# Side-chain swaps in a minibinder against general stress protein 39

The target is bacterial general stress protein 39.

Target sequence: MSLSALNEFNLDFFSLKGKNAIVTGGNSGLGQAFAVALAKAGANLFIPSFIMDKGETRELIEQQGVQVEFLQIDITEKGAPAKVIAQCVERFGSVDIFS

Starting minibinder sequence: SEKQLEIMKKVVEEMETQIKAQKIIFQILRKIMEERIEELEKDGSEESREEYKELKKMYKKFKKESKEMIEQLEKFLENLKEELEEEEQQQ

Co-folded model of the target and the binder:
């Protein structure tokens, strides 16, 4: 196995291209850092947050060439988990990563 | 509805593992910041004093945000488990 082939395998292993991630509170602070990191790895982002994005997080994520969708919601309320999961599935087709 | 329920079950299993991992990661990061703050305090140089101030602000914000994030994830998981139980009991 050549070094080139091994590197290609490792890149595919770490790539999240084609995966869809839910990142709670991802439009600021630690959540934003997680969201940007996942976007750099190739994941599409679904971001439920109590405070709606003012444009900064969308720009940071879209610069990575992936898609992002936001939902203004209090994730600690009853019914929120089912709604968040359902809307991510409706928008992106699956939920692969949760952070 | 049946597809939705299966996804919810998968998310429950993944979240339990991810919350544990995030707590460990946050504990490690907390300790790294605490050790660096102590080093800067002992050094006492002018450059160290400015880095000390900035790191203490970051540490305080990190402690608050990491605690809030874990609490919100645990509440989300708790609610998700209750929704699964309610749906299964209607069977």
């Amino acid at each position: 196995m050549s070094l080139s082939a091994l590197n290609e395998f490792n890149l595919d292993f770490f790539s999240l291209k084609g995966k869809n991630a839910i990142v709670t509170g991802g439009n600021s602070g630690l959540g934003q850092a997680f969201a940007v990191a996942l976007a750099k790895a190739g994941a599409n982002l679904f971001i439920p947050s109590f405070i709606m994005d003012k444009g900064e997080t969308r720009e940071l994520i879209e610069q990575q060439g992936v898609q992002v969708e936001f939902l203004q919601i209090d994730i600690t309320e009853k019914g929120a988990p089912a709604k968040v999961i359902a809307q991510c599935v409706e928008r992106f087709g699956s939920v692969d990563i949760f952070s | 509805s049946e597809k939705q329920l299966e996804i919810m079950k998968k998310v429950v299993e993944e979240m339990e593992t991810q919350i544990k991992a995030q707590k460990i990661i946050f504990q490690i990061l907390r300790k790294i910041m605490e050790e660096r703050i102590e080093e800067l305090e002992k050094d006492g140089s002018e450059e160290s004093r400015e880095e000390y101030k900035e790191l203490k602000k970051m540490y305080k914000k990190f402690k608050k945000e990491s605690k809030e994030m874990i609490e919100q994830l645990e509440k989300f998981l708790e609610n998700l488990k209750e929704e699964l139980e309610e749906e299964e009991q209607q069977q």

All structures and binding effects described here are computed predictions, not laboratory measurements.

## 1. p.Glu14Asp + p.Met15Val + p.Leu73His

The first mutant combines p.Glu14Asp + p.Met15Val + p.Leu73His, and predicted binding is improved over the starting design. In the binder's first helix, Asp14 only grazes the target, much as Glu14 does, and the smaller Val15 keeps methionine's contact with target Phe98. In the second helix, Leu73 hardly reaches the target, whereas His73 lies against target Thr24 and Phe98 and hydrogen-bonds to the threonine.

A ring with polar nitrogens plausibly suits a site offering both a hydroxyl and an aromatic side chain, but the swaps arrive together and none can take sole credit. All three are carried forward.

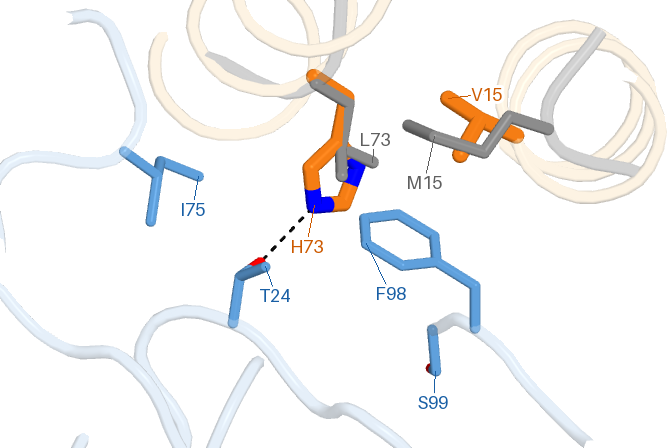
Swaps p.Leu73His + p.Met15Val, with old side chains in gray, new ones in orange, and target Thr24, Ile75, Phe98 and Ser99 in blue. Throughout, dashed lines are the polar contacts of just the one model drawn; the text follows the consensus of the predictions, so the two can differ.

## 2. p.Ile7Gln

With p.Ile7Gln in the first helix, the mutant comes out ahead of the best design so far in the prediction. Ile7 only brushes target Ile85 and Val89. Gln7 rests against Val89 and hydrogen-bonds to the backbone of target Val95, so its amide may satisfy a loop group that a hydrocarbon cannot.

Nearby, binder Lys3 gains contact with target Val89 and a hydrogen bond to the Gly93 backbone, and binder Met8 meets target Ile85. Binder Phe26 loses contact with target Leu30. The swap is kept.

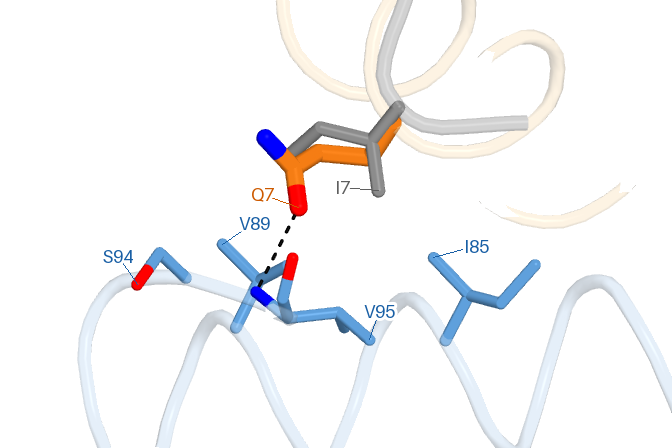
Swap p.Ile7Gln beside target Ile85, Val89, Ser94 and Val95.

## 3. p.Lys75Tyr

The second-helix swap p.Lys75Tyr is predicted to weaken binding greatly. Both side chains lie against target Thr76, but contacts disappear elsewhere: binder Met8, Gln72 and Asn79 no longer press against target Ile85, Thr76 and Lys78, respectively. A rigid ring may be harder to fit beside this target loop than a flexible lysine, disturbing its neighbors. Lys75 stays.

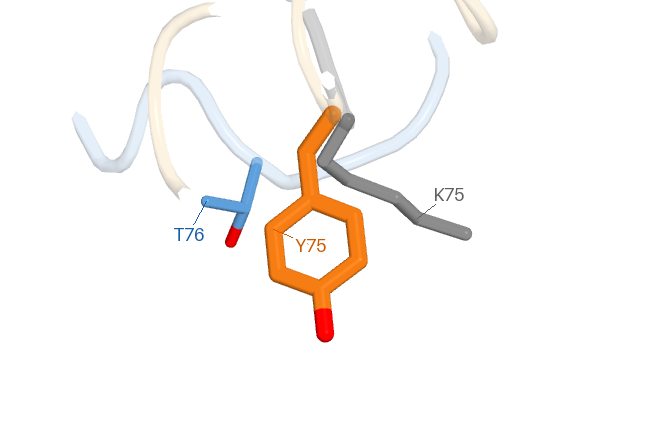
Swap p.Lys75Tyr next to target Thr76.

## 4. p.Glu50Lys

Predicted binding is essentially unchanged by p.Glu50Lys in the second helix. Neither residue keeps a contact with the target, which probably explains why reversing the charge matters so little. Binder Phe26 regains contact with target Leu30, without a clear benefit. The swap is not carried forward.

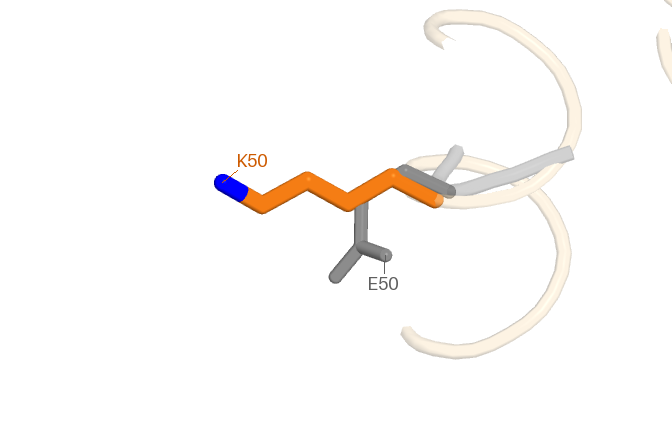
Swap p.Glu50Lys, with no target residue near enough to draw.

## 5. p.Asn79Tyr

The mutant with p.Asn79Tyr, in the second helix, comes out far behind in the prediction. Asn79 hydrogen-bonds to the backbone of target loop residues Thr76 and Glu77 and nestles against target Lys78 and Pro81. The tyrosine mutant cannot be placed reliably on the target, so its contacts are unknown. A likely cause is that a bulky ring cannot reproduce the short amide's bonding geometry. Asn79 is retained.

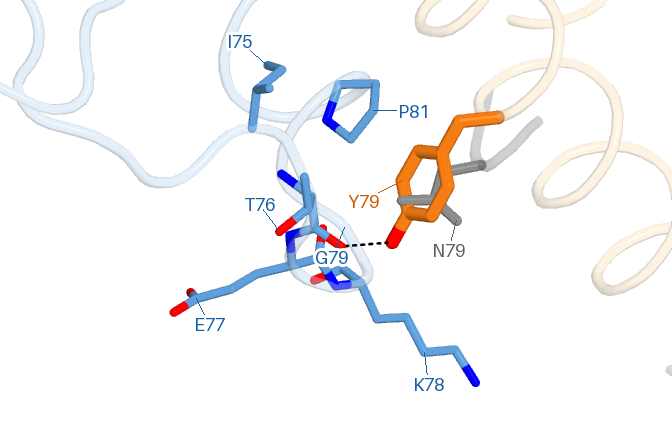
Swap p.Asn79Tyr with target Ile75 through Gly79 and Pro81.

## 6. p.Val11Ile + p.Gln22Thr + p.Asn79Phe

For p.Val11Ile + p.Gln22Thr + p.Asn79Phe, the predicted effect is strongly negative. In the best design so far, first-helix Val11 sits against target Ile85 and Val95, and binder Gln22 skims target Phe34. On the second helix, Asn79 holds the target's loop backbone.

The mutant's position on the target is too uncertain to assign new contacts. Phenylalanine's lack of hydrogen-bonding groups is a suspect, but this mutant alone cannot separate the three swaps. None is kept.

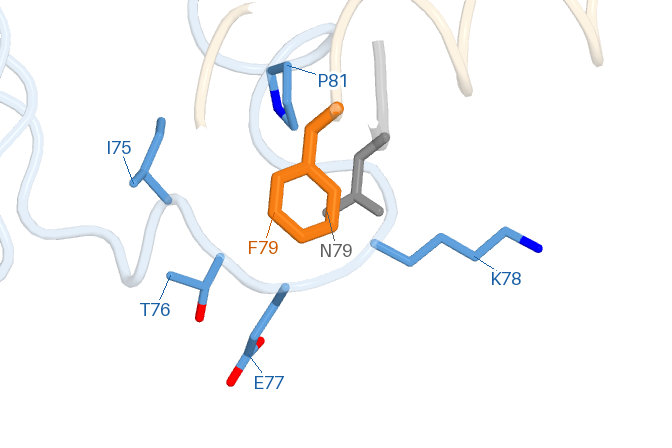
Swap p.Asn79Phe from the triple mutant, with target Ile75, Thr76, Glu77, Lys78 and Pro81.

## 7. p.Asn79Phe

With p.Asn79Phe alone, predicted binding is sharply reduced. Again no dependable arrangement of the complex emerges. This swap is therefore enough to produce a loss like the triple mutant's, while the effects of Ile11 and Thr22 in the binder remain unknown. Both aromatic replacements of Asn79 remove the amide that bonds to target Thr76 and Glu77, and both add bulk, so either feature may contribute. The swap is dropped.

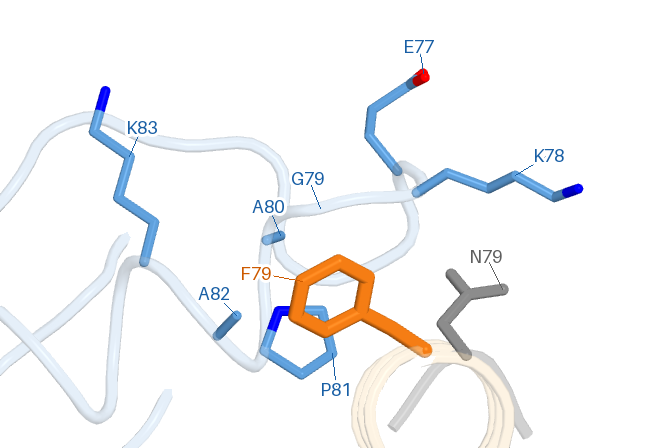
The p.Asn79Phe mutant laid onto the earlier design's pose, with target Glu77 through Lys83.

## 8. p.Gln90Ala

Near the end of the second helix, p.Gln90Ala leaves predicted binding about the same. Neither glutamine nor alanine engages the target consistently, so shortening the side chain appears to remove nothing the interface uses. The best design so far keeps Gln90.

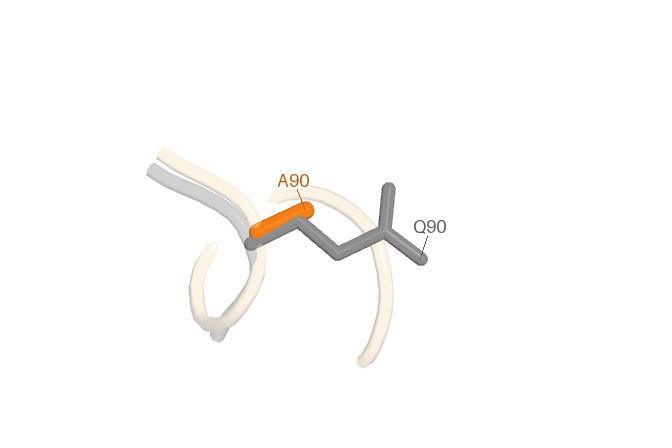
Swap p.Gln90Ala, with no target residue within drawing distance.

## 9. p.Asn79Arg

The swap p.Asn79Arg is predicted to weaken binding, though less severely than the aromatic swaps at this position. Arg79 keeps the hydrogen bond to the target Thr76 backbone and touches target Glu77 and Pro81. It lacks asparagine's bond to the Glu77 backbone and its contact with target Lys78, and binder Gln18 also loses contact with target Ser99.

A flexible hydrogen-bond donor seems able to do part of the job, but the compact amide apparently fits this loop best among the residues tried. Asn79 remains.

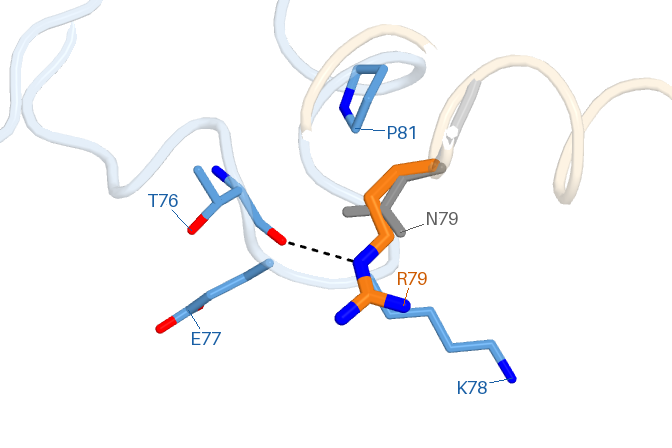
Swap p.Asn79Arg beside target Thr76, Glu77, Lys78 and Pro81.

## 10. p.Gln18Asp

In the first helix, p.Gln18Asp has a positive predicted effect. Gln18 contacts target Ser99, while Asp18 lies against both Phe98 and Ser99 at the end of the target strand. Binder Phe26 also recovers its contact with target Leu30.

The shorter side chain may let the helix settle more snugly along the strand. No salt bridge or hydrogen bond appears for Asp18, so the role of its charge is unclear. The swap is carried forward.

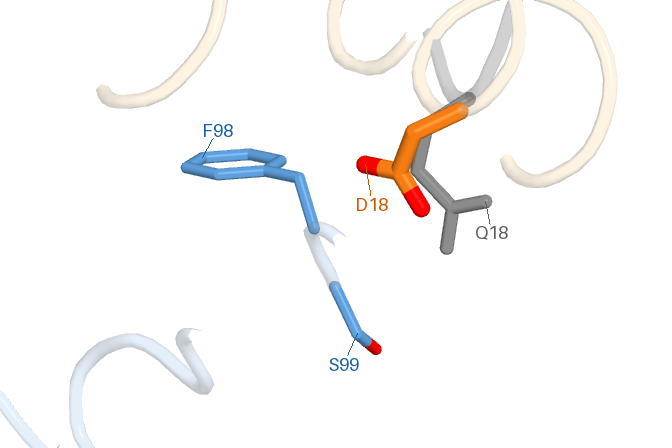
Swap p.Gln18Asp with target Phe98 and Ser99.

## 11. p.Asp14Leu

One helical turn away, p.Asp14Leu is predicted to strengthen binding. Asp14 makes only glancing contact with target Asp96, Ile97 and Phe98, whereas Leu14 fits against target Val95, Asp96 and Ile97. Binder Lys10 exchanges a hydrogen bond to the Asp96 backbone for a salt bridge with that residue.

Leucine probably helps by covering nonpolar surface, and removing a negative charge near target Asp96 may also favor the lysine pairing. Leu14 joins the best design so far.

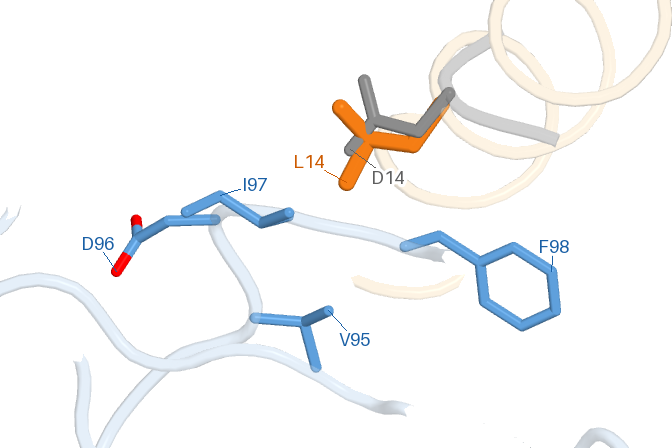
Swap p.Asp14Leu alongside target Val95, Asp96, Ile97 and Phe98.

## 12. p.Gln7Ala + p.His73Met

Changing both helices with p.Gln7Ala + p.His73Met puts the mutant behind in the prediction. Gln7 contacts target Val89 and Ser94 and bonds to the Val95 backbone, but Ala7 scarcely reaches target Ile85 and Val89. Met73 keeps histidine's contact with target Phe98 while losing both the contact and the hydrogen bond with target Thr24.

Binder Lys3 and Glu65 also lose their bonds to the backbone of target Gly93 and Leu30, respectively. Binder Gln22 gains contact with target Phe34 and a bond to Ser99, evidently too little to compensate. The result suggests that the lost polar contacts matter, without showing which swap costs more. Neither is kept.

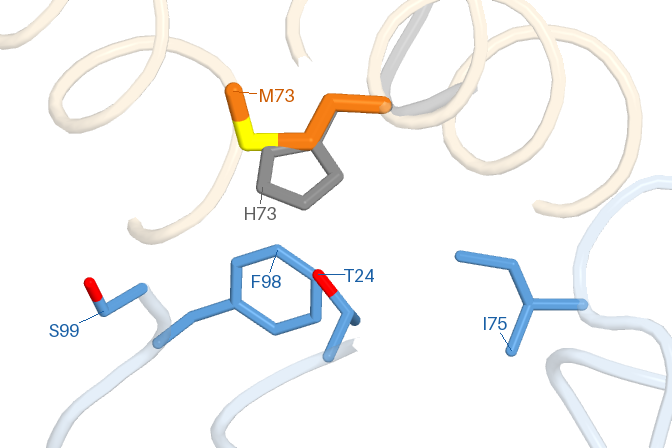
Swap p.His73Met among target Thr24, Ile75, Phe98 and Ser99.

## 13. p.Lys3Tyr

At the start of the first helix, p.Lys3Tyr comes out roughly level in the prediction. Tyr3, like Lys3, touches target Val89 and hydrogen-bonds to the Gly93 backbone. Each has a nonpolar stretch ending in a hydrogen-bond donor, which may make them interchangeable here. Lys3 stays.

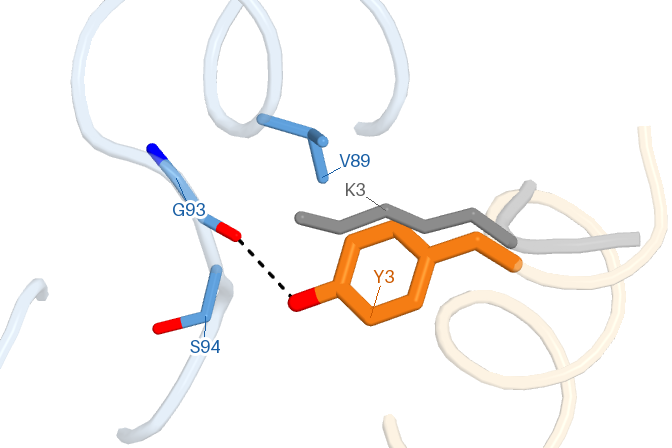
Swap p.Lys3Tyr near target Val89, Gly93 and Ser94.

## 14. p.Val11Leu

Predicted binding is reduced by p.Val11Leu in the first helix. Both residues touch target Ile85, but leucine trades valine's contact with target Val95 for one with Phe98. Binder Lys3 loses its hold on target Val89 and Gly93, and binder Gln4 loses its hydrogen bond to the target Ala82 backbone.

Although the swap is chemically conservative, the longer side chain may nudge the start of the helix out of position. Val11 is retained.

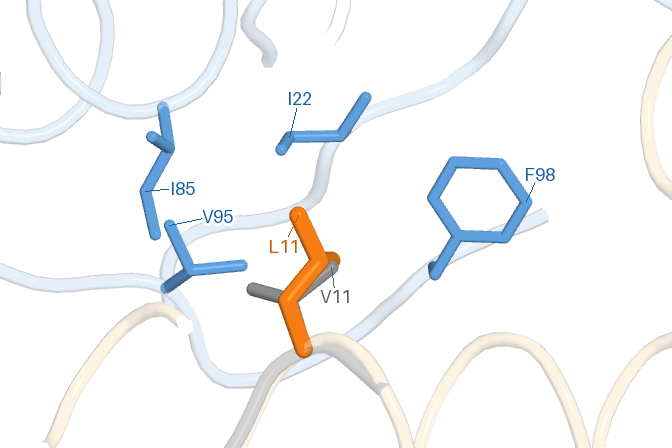
Swap p.Val11Leu with target Ile22, Ile85, Val95 and Phe98.

## 15. p.Gln22Lys + p.Lys61Gln

The mutant p.Gln22Lys + p.Lys61Gln comes out ahead in the prediction. In the first helix, Gln22 only skims target Phe34 and Ser99, whereas Lys22 lies against the phenylalanine and hydrogen-bonds to the serine. Lysine's long hydrocarbon stem and terminal amine seem well matched to this pair.

Binder position 61, in the second helix, has no lasting target contact before or after. Lys22 is thus the likelier contributor, although it is not tested alone. Both swaps are carried forward.

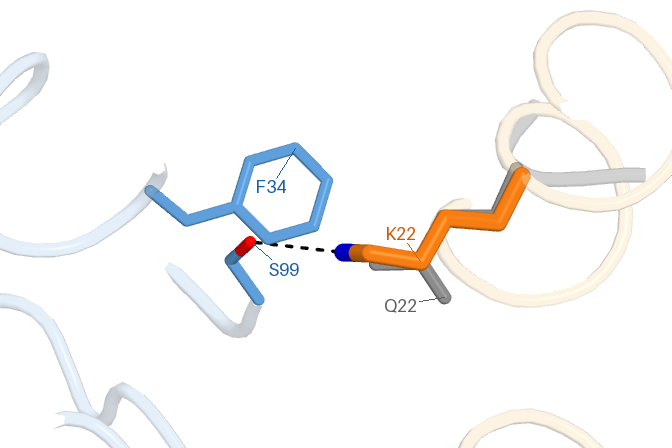
Swap p.Gln22Lys beside target Phe34 and Ser99.

## 16. p.Gln4Leu

The predicted effect of p.Gln4Leu, early in the first helix, is about neutral. Leu4 keeps glutamine's contact with target Ala86 and adds one with Ile85, but cannot hydrogen-bond to the target Ala82 backbone. The extra nonpolar contact may roughly offset the lost bond. The swap is not adopted.

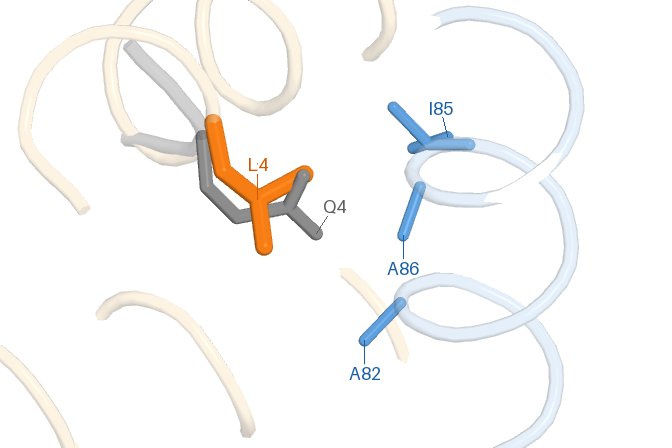
Swap p.Gln4Leu with target Ala82, Ile85 and Ala86.

## 17. p.Ile25Leu

With p.Ile25Leu in the first helix, predicted binding is practically unchanged. Ile25 has no consistent partner on the target, while Leu25 reaches target Phe34. The contacts do not explain why this addition brings no clear gain. Ile25 stays.

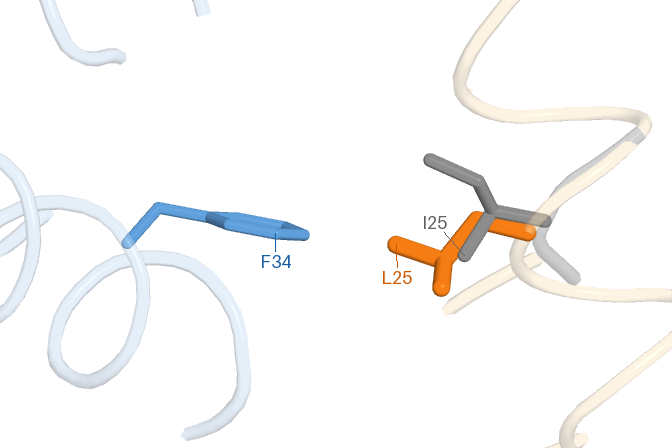
Swap p.Ile25Leu next to target Phe34.

## 18. p.Lys3Tyr

Made again, now on the design carrying Lys22 and Gln61, p.Lys3Tyr leaves predicted binding about where it is. Here Lys3 touches target Val89 without bonding to Gly93. Tyr3 keeps that contact and restores the backbone hydrogen bond, suggesting that this bond alone adds little. The swap is not kept.

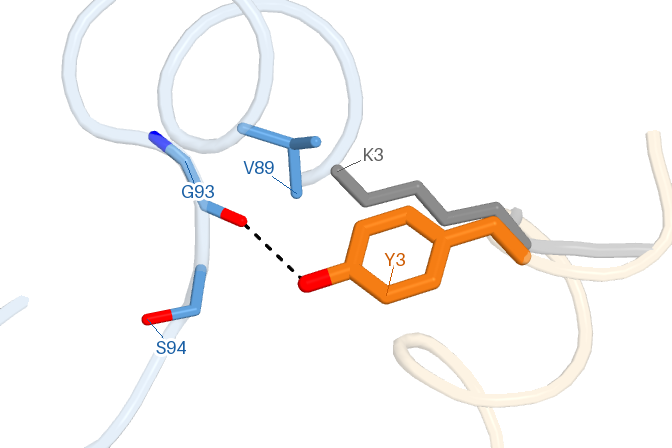
Swap p.Lys3Tyr in the updated design, with target Val89, Gly93 and Ser94.

## The resulting design and what the target favors

The best design overall is mutant 15, which comes out far ahead of the start in the prediction and has a confidently modelled interface. Relative to the start, it carries p.Ile7Gln + p.Glu14Leu + p.Met15Val + p.Gln18Asp + p.Gln22Lys + p.Lys61Gln + p.Leu73His.

Final minibinder sequence: SEKQLEQMKKVVELVETDIKAKKIIFQILRKIMEERIEELEKDGSEESREEYKELKKMYKQFKKESKEMIEQHEKFLENLKEELEEEEQQQ

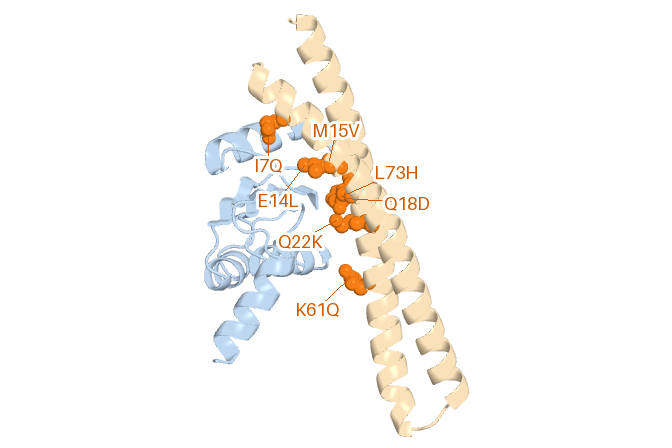
The whole final complex, with the target pale blue, the binder pale orange, and side chains that differ from the start as orange spheres.

The predictions favor two helices that cover the target's nonpolar surface while offering hydrogen bonds to its loops. On the first helix, they favor an amide at position 7 for the target Val95 backbone, valine over leucine at 11, and a nonpolar leucine at 14 against target Val95 and Ile97, with binder Lys10 pairing with target Asp96. Further along, binder Val15 and the short Asp18 meet target Phe98, and a long lysine at 22 appears to suit target Phe34 and Ser99.

On the second helix, the clearest preferences are a small amide at 79 for the backbone of target Thr76 and Glu77, and flexible lysine over tyrosine at 75. A polar ring at 73 appears to suit target Thr24, though that evidence comes from combined swaps. Binder Phe26, Phe62 and Met69 cover the target's Leu30 and Phe34 patch, binder Phe76 and Leu80 gather around target Pro81, and binder Glu65 and Glu83 bond to target backbone. These positions are never swapped, so their importance is inferred from contacts alone.

The predictions argue against aromatic rings or arginine at binder position 79, tyrosine at 75, and removing the hydrogen-bonding groups at 7 and 73 together. They show little to gain from the lone swaps away from the interface, and an added contact does not always improve predicted binding.